User: What is the target, and where does the binder sit?

Expert: It is YaaA, an S4 domain-containing protein from Bacillota. The binder, an antibody Fv, covers a helical stretch and nearby strands and loops, where acidic and hydrophobic side chains mix. The effects I describe come from structure prediction, as do the structures, and real binding may differ.

User: Here is the target: MNEVKISTEFIKLDSFLKWCGAASLGSEAKIYILDEMVKVNGEICTQRGKKIRQGDVVEFNGEKYKVI

And the starting Fv: VH: EVQLQQPGPVLVKPGPSVKISCKASGFPDDILPLHWVKQSHGKSLEWIGLVIPVFGKAYYNQQFKGKATLTVDTSSSTAYMDLNSLTSEDSAVYYCTRRLGKKRILSVWGTGTTVTVSS VL: QIVLTQSPALMAASPGEKVTITCSVSSSVNSSYIHWYQQKSETSPKPWIYGTSNLVSGVPVRFSGSGSGTSYSLTISSMEAEDAATYYCQQNDAMPKTFGGGTKLEIK

Predicted structure:
């Protein structure tokens, strides 16, 4: 479980994937999300703009990211 | 009309590698990942992995890490799968496939390439 | 990895018979990510049912799908000769994507 700090109330899922280093570019994050490669709190999420907050868990490529 | 074109059957010997092509044509959006699937004789379909055309990045089923290498040549809209260290267990039909639209199912399949590894 | 077990592996049905093919999943999955494919001899798999119960365009209405959690099925209300094929279930809720072993359906 990788812990990732955010300093705002929320961060959009595509931005979070860039912030945590899972994606280098927003266009890369878009592809991952739309191809059902990303889970939020155990469920596949295809919404690029899903608001991610402290306490959420994002999963991509076998890695879990806990938002703190 | 969307198509994924693959070569016909290939007969190879154990040991070296084989490279299988998958040429995409007619897709309105070329950025979506291209998936590869193995179908062994009398067995289920096995997901090998995917490659992302615009970035050339690949993600693999753990079972196929080290066995398969997925690449893409975006200038020719062609994806490739290399199978290394060939054994008879690699004898199968190999498909490239990708989704089309928002239905989340792999809706376009290549014609399949039969690989036969014989001694 | 999530294992999908199809039953039966092989069956035959006469024209007009009801056919039910089952897909048992080793742990609960979201039914939105259960799909079915039809494959005829010497051809590529065809998408058939997506999200458990939604027919792909062009699939005859005699086909239906149902299920949730760990138990899913494909049903043909009245068998026709053209329905003879192998049917595969697939889950895409957990990585890696996995497929069932297939059910070969023959016409009597």
């Amino acid at each position: 479980m990788n812990e990732v700090k955010i300093s705002t109330e929320f961060i959009k899922l595509d931005s979070f994937l860039k912030w945590c280093g899972a994606a280098s570019l927003g266009s890369e994050a878009k592809i991952y999300i739309l191809d059902e490669m990303v889970k939020v709190n155990g469920e596949i999420c295809t919404q690029r703009g899903k608001k991610i907050r402290q306490g959420d868990v994002v999963e991509f490529n076998g890695e879990k990211y806990k938002v703190i | 009309e969307v198509q994924l074109q693959q070569p016909g059957p290939v007969l190879v010997k154990p040991g070296p590698s084989v490279k299988i092509s998958c040429k995409a044509s007619g897709f309105p959006d070329d950025i979506l990942p291209l998936h590869w699937v193995k179908q062994s004789h009398g067995k289920s379909l096995e997901w090998i992995g995917l490659v992302i055309p615009v970035f050339g990045k690949a993600y693999y089923n753990q079972q196929f890490k080290g066995k398969a290498t997925l690449t893409v040549d975006t200038s020719s809209s062609t994806a490739y799968m290399d199978l290394n260290s060939l054994t008879s267990e690699d004898s199968a039909v190999y498909y490239c496939t990708r989704r089309l639209g928002k239905k989340r199912i792999l809706s376009v399949w290549g014609t399949g390439t039969t690989v036969t590894v014989s001694s | 990895q999530i294992v999908l077990t199809q039953s039966p592996a092989l069956m035959a049905a006469s024209p007009g018979e009801k056919v039910t093919i089952t897909c048992s999943v080793s742990s609960s999955v979201n039914s939105s990510y259960i799909h079915w494919y039809q494959q005829k001899s010497e051809t590529s798999p065809k998408p058939w049912i997506y999200g458990t119960s939604n027919l792909v365009s062009g699939v005859p209405v005699r086909f239906s799908g149902s299920g949730s959690g760990t138990s899913y099925s494909l049903t043909i209300s009245s068998m026709e000769a053209e329905d003879a094929a192998t049917y595969y279930c697939q889950q895409n809720d957990a990585m890696p994507k996995t497929f069932g072993g297939g059910t070969k359906l023959e016409i009597k």

With each chain numbered sequentially, would heavy Y59K + light N30F + light A94M change binding?

Expert: Yes, predicted binding is far weaker. Heavy Y59 lay against target Y32, M37, F60 and N61, light N30 hydrogen-bonded to target E43, and light A94 grazed target K39. The variant has no reliable placement, so the damage cannot be apportioned.

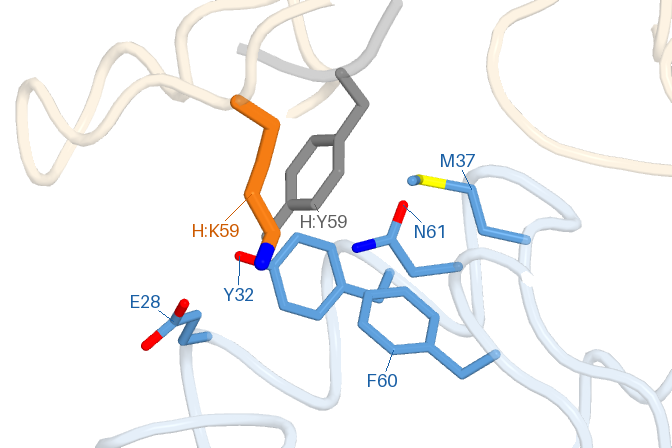
Heavy Y59K near target Y32, M37 and F60, with the old side chain gray, the new orange and target residues blue. In every panel, a dashed line is a polar contact in that particular model; the text counts only contacts that most of the models share.

User: Is heavy Y59F alone an upgrade or a downgrade?

Expert: A predicted upgrade, making it the incumbent, our best so far. The CDR-H2 ring keeps its packing but loses its hydrogen bond to target Y32, which heavy K57 takes up. This largely hydrophobic patch may prefer a ring without a hydroxyl.

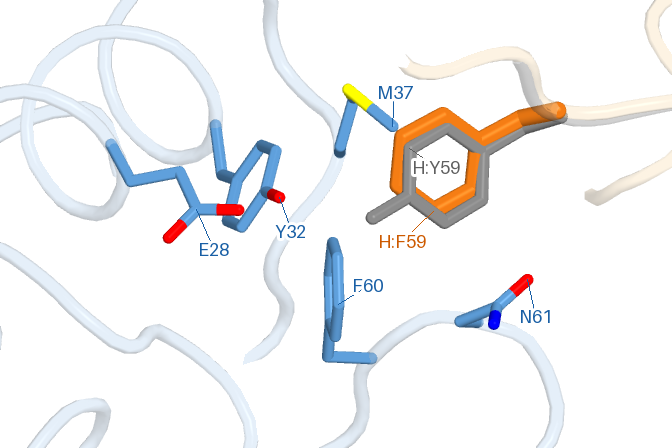
Heavy Y59F beside target Y32, M37, F60 and N61.

User: Does heavy V54F + light N30V + light D93Y make it stick better?

Expert: No, modelled binding is much worse. Light V30 loses the hydrogen bond to target E43, light Y93 loses the salt bridge and backbone hydrogen bond to target K39, and heavy F54 only brushes target S27. The polar losses probably matter.

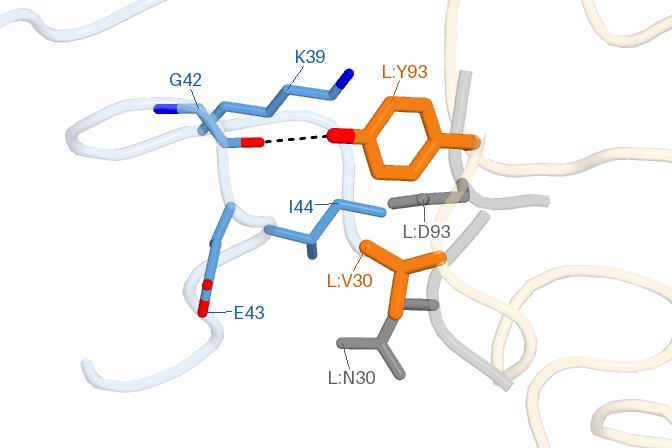
Light D93Y + light N30V near target K39, E43 and I44.

User: Does light D93M leave affinity intact?

Expert: No, predicted affinity drops sharply, and the complex becomes uncertain. Methionine cannot replace the CDR-L3 aspartate's charge pairing with target K39, which suggests that this salt bridge anchors the light chain.

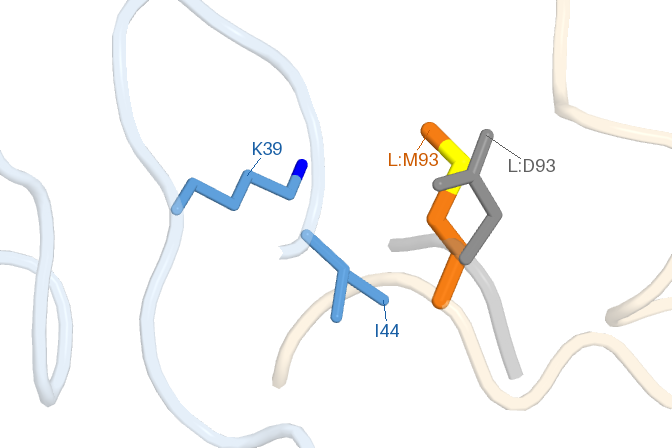
Light D93M near target K39 and I44.

User: Would heavy R99L bind any differently from the incumbent?

Expert: Yes, more weakly in the prediction. This CDR-H3 arginine formed a salt bridge with target D35 and a hydrogen bond to the target L34 backbone. Leucine can do neither and merely skims D35.

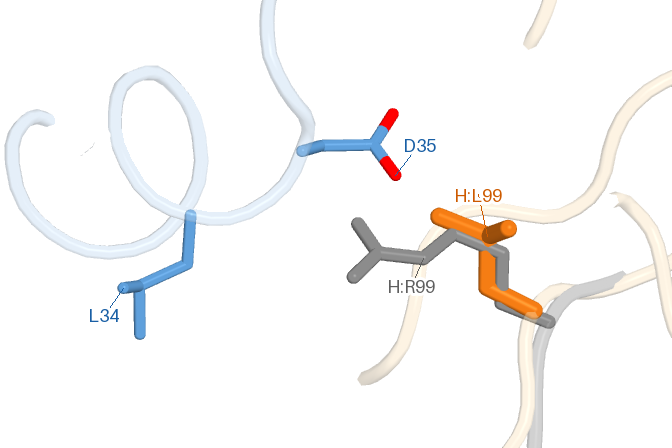
Heavy R99L near target L34 and D35.

User: Upgrade or downgrade for heavy P33V + heavy I52Q + light D93T?

Expert: A large predicted downgrade. Heavy V33 stops packing against target D35, and heavy Q52 gives up target I31 while hydrogen-bonding to target Y32. Light T93 keeps the backbone bond to target K39 but not the salt bridge. Any of these losses could contribute.

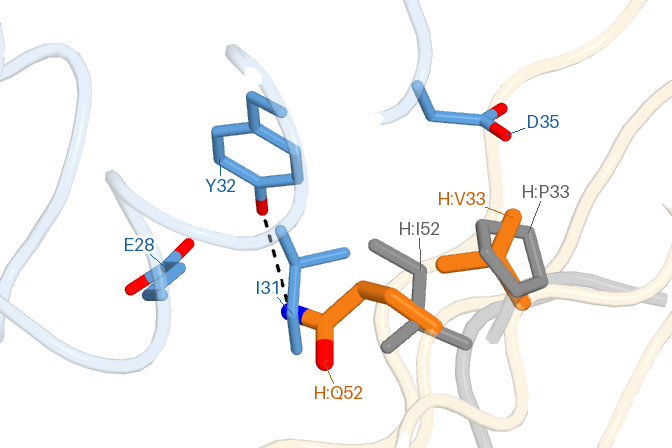
Heavy I52Q + heavy P33V near target I31, Y32 and D35.

User: Does heavy P33Y + heavy H35Y + light Y33R improve binding?

Expert: No, it is expected to worsen. Heavy Y33 hydrogen-bonds to target D35 but leaves target I31, and heavy Y35 makes no lasting contact. Light R33 trades packing against target E36 and I44 for a salt bridge to E36. The new polar links apparently do not repay the losses.

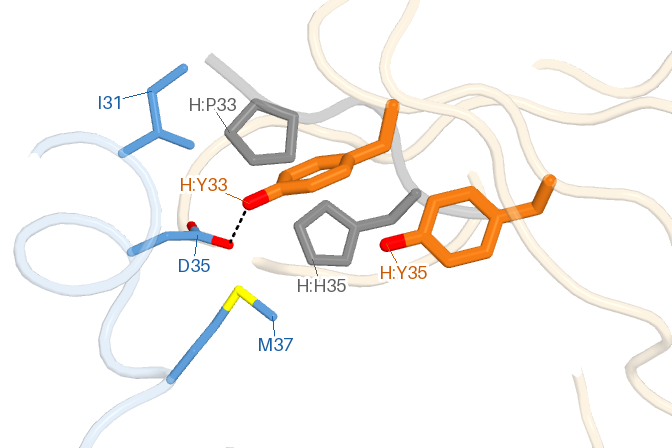
Heavy P33Y + heavy H35Y near target I31, D35 and M37.

User: Is affinity intact with heavy R104N?

Expert: Predicted affinity actually rises, giving a new incumbent. The CDR-H3 arginine had a salt bridge to target E36. Asparagine still packs there and hydrogen-bonds to both E36 and the target D35 backbone, so a short amide seems to fit better than a long cation.

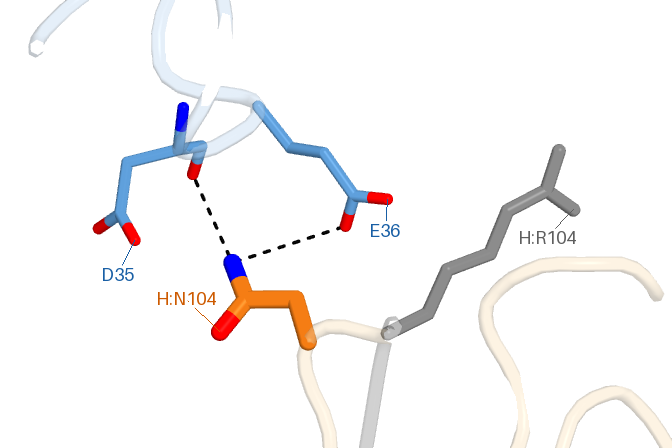
Heavy R104N beside target D35 and E36.

User: Would heavy I31R + heavy F55D + light Y33M alter binding?

Expert: Yes, computed binding is far weaker, with no dependable pose. Heavy I31 hardly touched the target, but two packing rings go: heavy F55 from target S27, E28 and I31, and light Y33 from target E36 and I44. Aspartate near E28 might also be repelled.

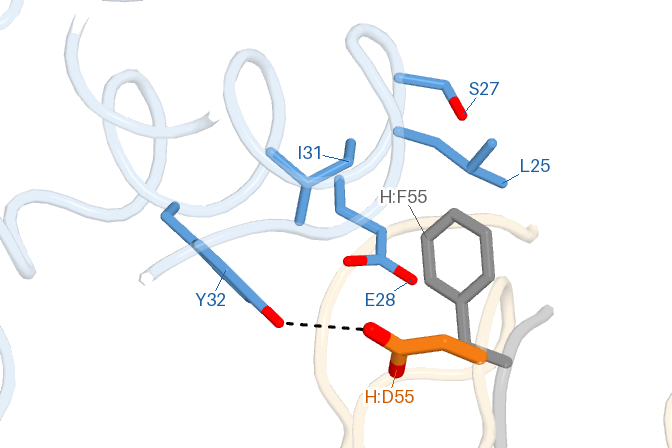
Heavy F55D near target S27, E28 and I31.

User: Is heavy G101W a step up or down?

Expert: A predicted step down. Neither residue steadily touches the target, so contacts do not explain it. CDR-H3 may need glycine's flexibility.

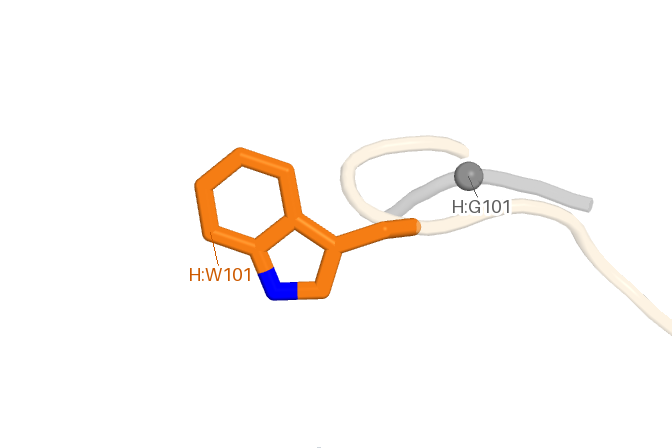
Heavy G101W, with no target residue close enough to draw.

User: Does heavy F55Q + heavy R99H + light N30K tighten binding?

Expert: No, it is predicted to be much looser, and the binder shifts. Heavy Q55 loses the ring's packing, heavy H99 reduces the target D35 salt bridge to a hydrogen bond, and light K30 rests against target E43 without the former hydrogen bond. Heavy N104 also lets go of target E36.

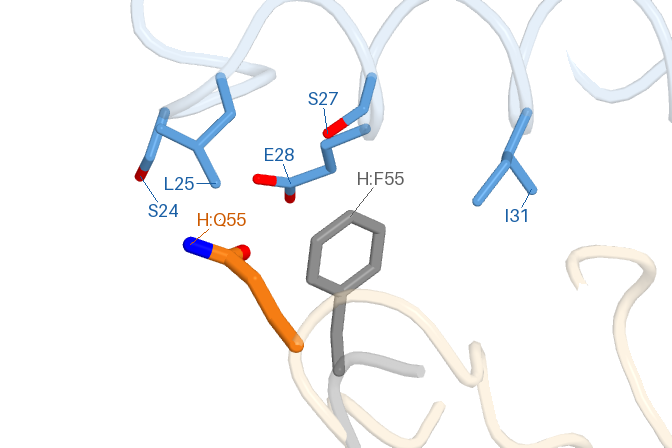
Heavy F55Q near target S27, E28 and I31.

User: Does heavy F59Y preserve affinity?

Expert: No, modelled affinity falls. The packing stays and the hydrogen bond to target Y32 returns, yet tyrosine again trails phenylalanine. The bond may not cover the cost of taking the hydroxyl out of water.

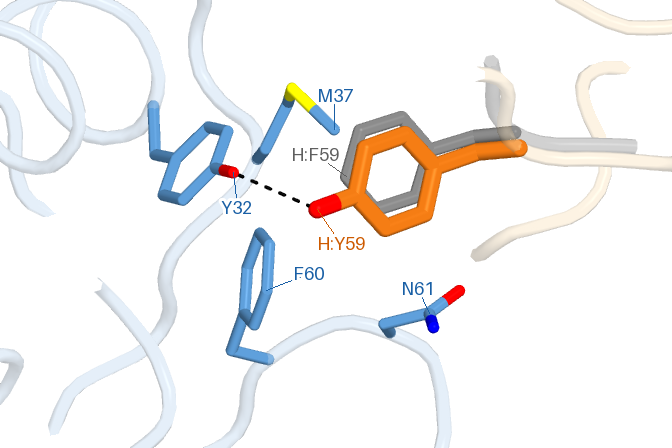
Heavy F59Y beside target Y32, M37, F60 and N61.

User: Would heavy I31E + heavy L32Y + light N92S bind differently?

Expert: Yes, more strongly by prediction, and it becomes the incumbent. In CDR-H1, heavy E31 grazes target K30 and I31, and heavy Y32 grazes target D35, while light S92 loses a hydrogen bond to target E36. These contacts do not explain the gain, and no single substitution can be credited.

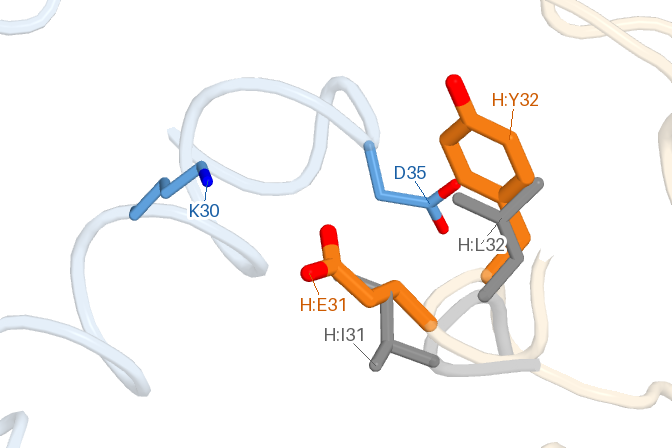
Heavy I31E + heavy L32Y near target K30 and D35.

User: Is heavy I52E an upgrade or a downgrade?

Expert: A steep predicted downgrade. The CDR-H2 isoleucine nestled against target I31 and Y32, which glutamate scarcely reaches, and heavy K57 and heavy N104 each lose a hydrogen bond. A carboxylate probably suits this hydrophobic spot poorly.

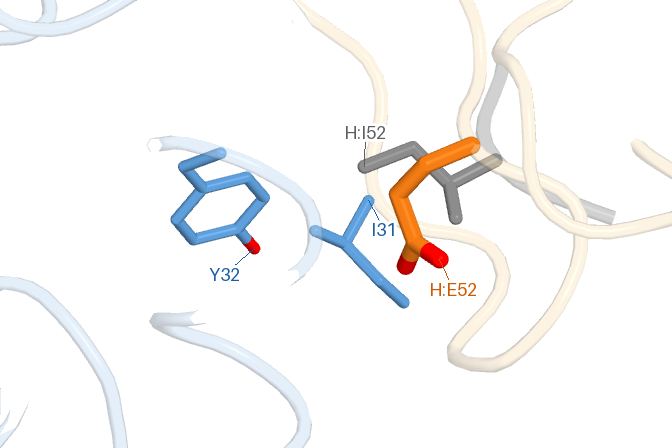
Heavy I52E near target I31 and Y32.

User: Does heavy F59Y + heavy N104Q + light Y33F help it stick?

Expert: No, expected binding is far worse, and no credible arrangement emerges. The variant restores the disfavored hydroxyl, lengthens the amide that reached target D35 and E36, and alters the ring against target I44. Their separate effects are unresolved.

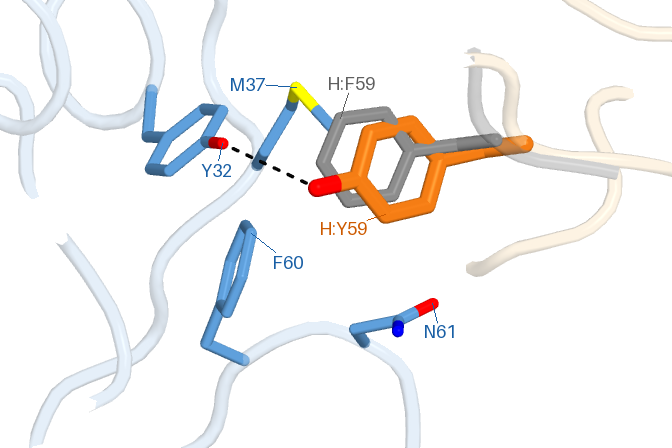
Heavy F59Y near target Y32, M37, F60 and N61.

User: Does affinity survive light A94G?

Expert: Yes, predicted affinity is about the same, and the incumbent stays. Both residues only skirt target K39, so the methyl group seems to contribute little.

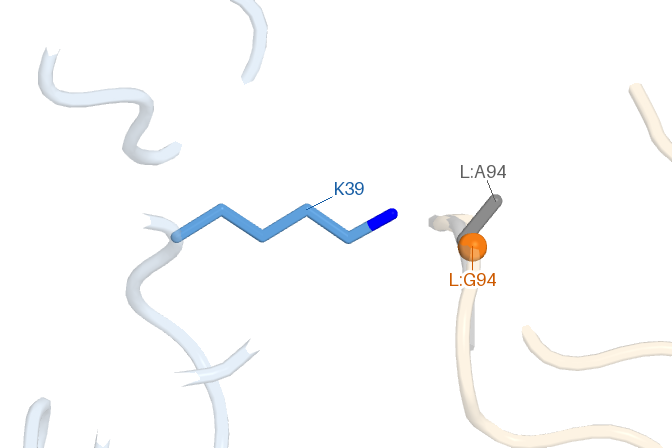
Light A94G near target K39.

User: Would heavy N104D make a difference to binding?

Expert: Yes, it weakens in the model. Aspartate is asparagine's size, but it loses the hydrogen bonds to target E36 and the target D35 backbone, and sets a negative charge beside E36, where repulsion is likely.

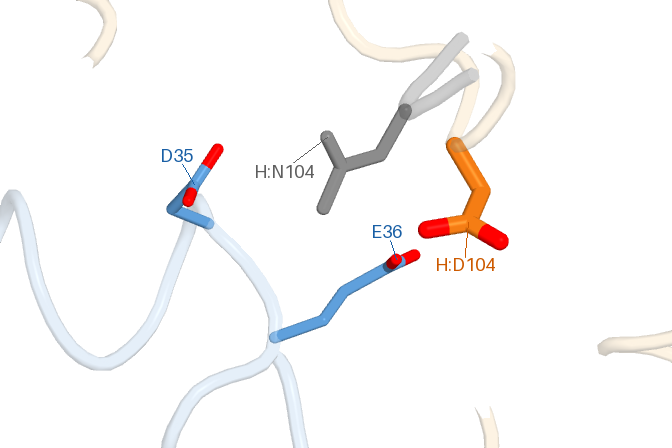
Heavy N104D beside target D35 and E36.

User: And is heavy N104R an upgrade or a downgrade?

Expert: A predicted downgrade. The salt bridge to target E36 returns, but asparagine's hydrogen bonds go, as does heavy R99's bond to the target L34 backbone. Hydrogen-bond geometry seems to count for more here than opposite charge.

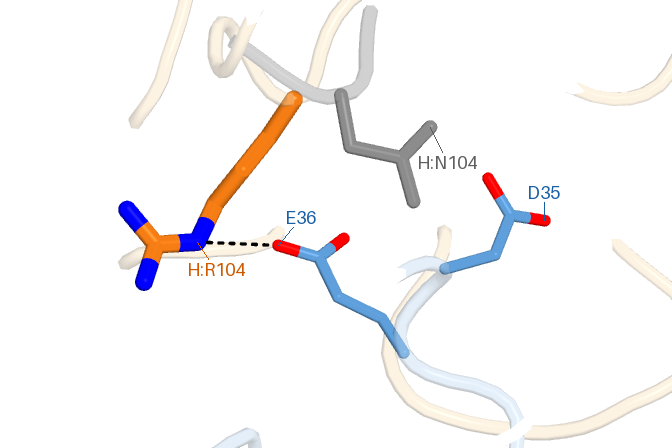
Heavy N104R beside target D35 and E36.

User: Which design is best overall?

Expert: The incumbent carrying heavy I31E + heavy L32Y + heavy Y59F + heavy R104N + light N92S. It is predicted to bind far better than the start, with a confidently modelled interface.

Its sequence is: VH: EVQLQQPGPVLVKPGPSVKISCKASGFPDDEYPLHWVKQSHGKSLEWIGLVIPVFGKAFYNQQFKGKATLTVDTSSSTAYMDLNSLTSEDSAVYYCTRRLGKKNILSVWGTGTTVTVSS VL: QIVLTQSPALMAASPGEKVTITCSVSSSVNSSYIHWYQQKSETSPKPWIYGTSNLVSGVPVRFSGSGSGTSYSLTISSMEAEDAATYYCQQSDAMPKTFGGGTKLEIK

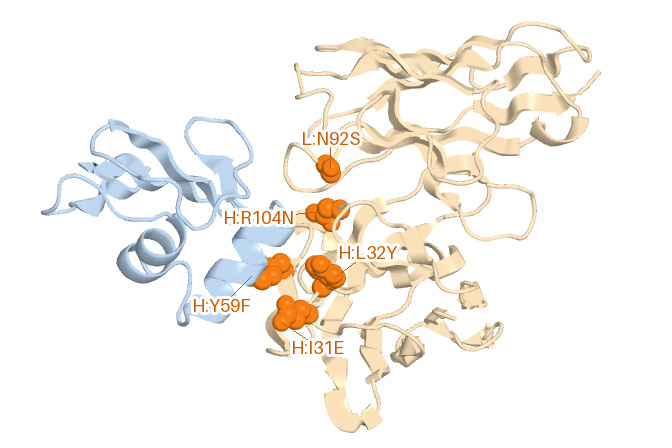
The final complex, with the target pale blue, the binder pale orange and side chains that differ from the start as orange spheres.

User: What does this target want from a binder?

Expert: The predictions favor hydrophobic packing from CDR-H2: isoleucine at heavy 52 against target I31 and Y32, and phenylalanine at heavy 59 against target Y32, M37 and F60. Around that they favor arginine at heavy 99 for target D35, a short neutral amide at heavy 104 for target D35 and E36, and aspartate at light 93 for target K39. Heavy F55, light N30 and light Y33 also look worth keeping, though they were changed only in combinations.

They disfavor a carboxylate at heavy 52, a hydroxyl at heavy 59, tryptophan at heavy 101, either charge at heavy 104, and uncharged replacements at heavy 99 or light 93.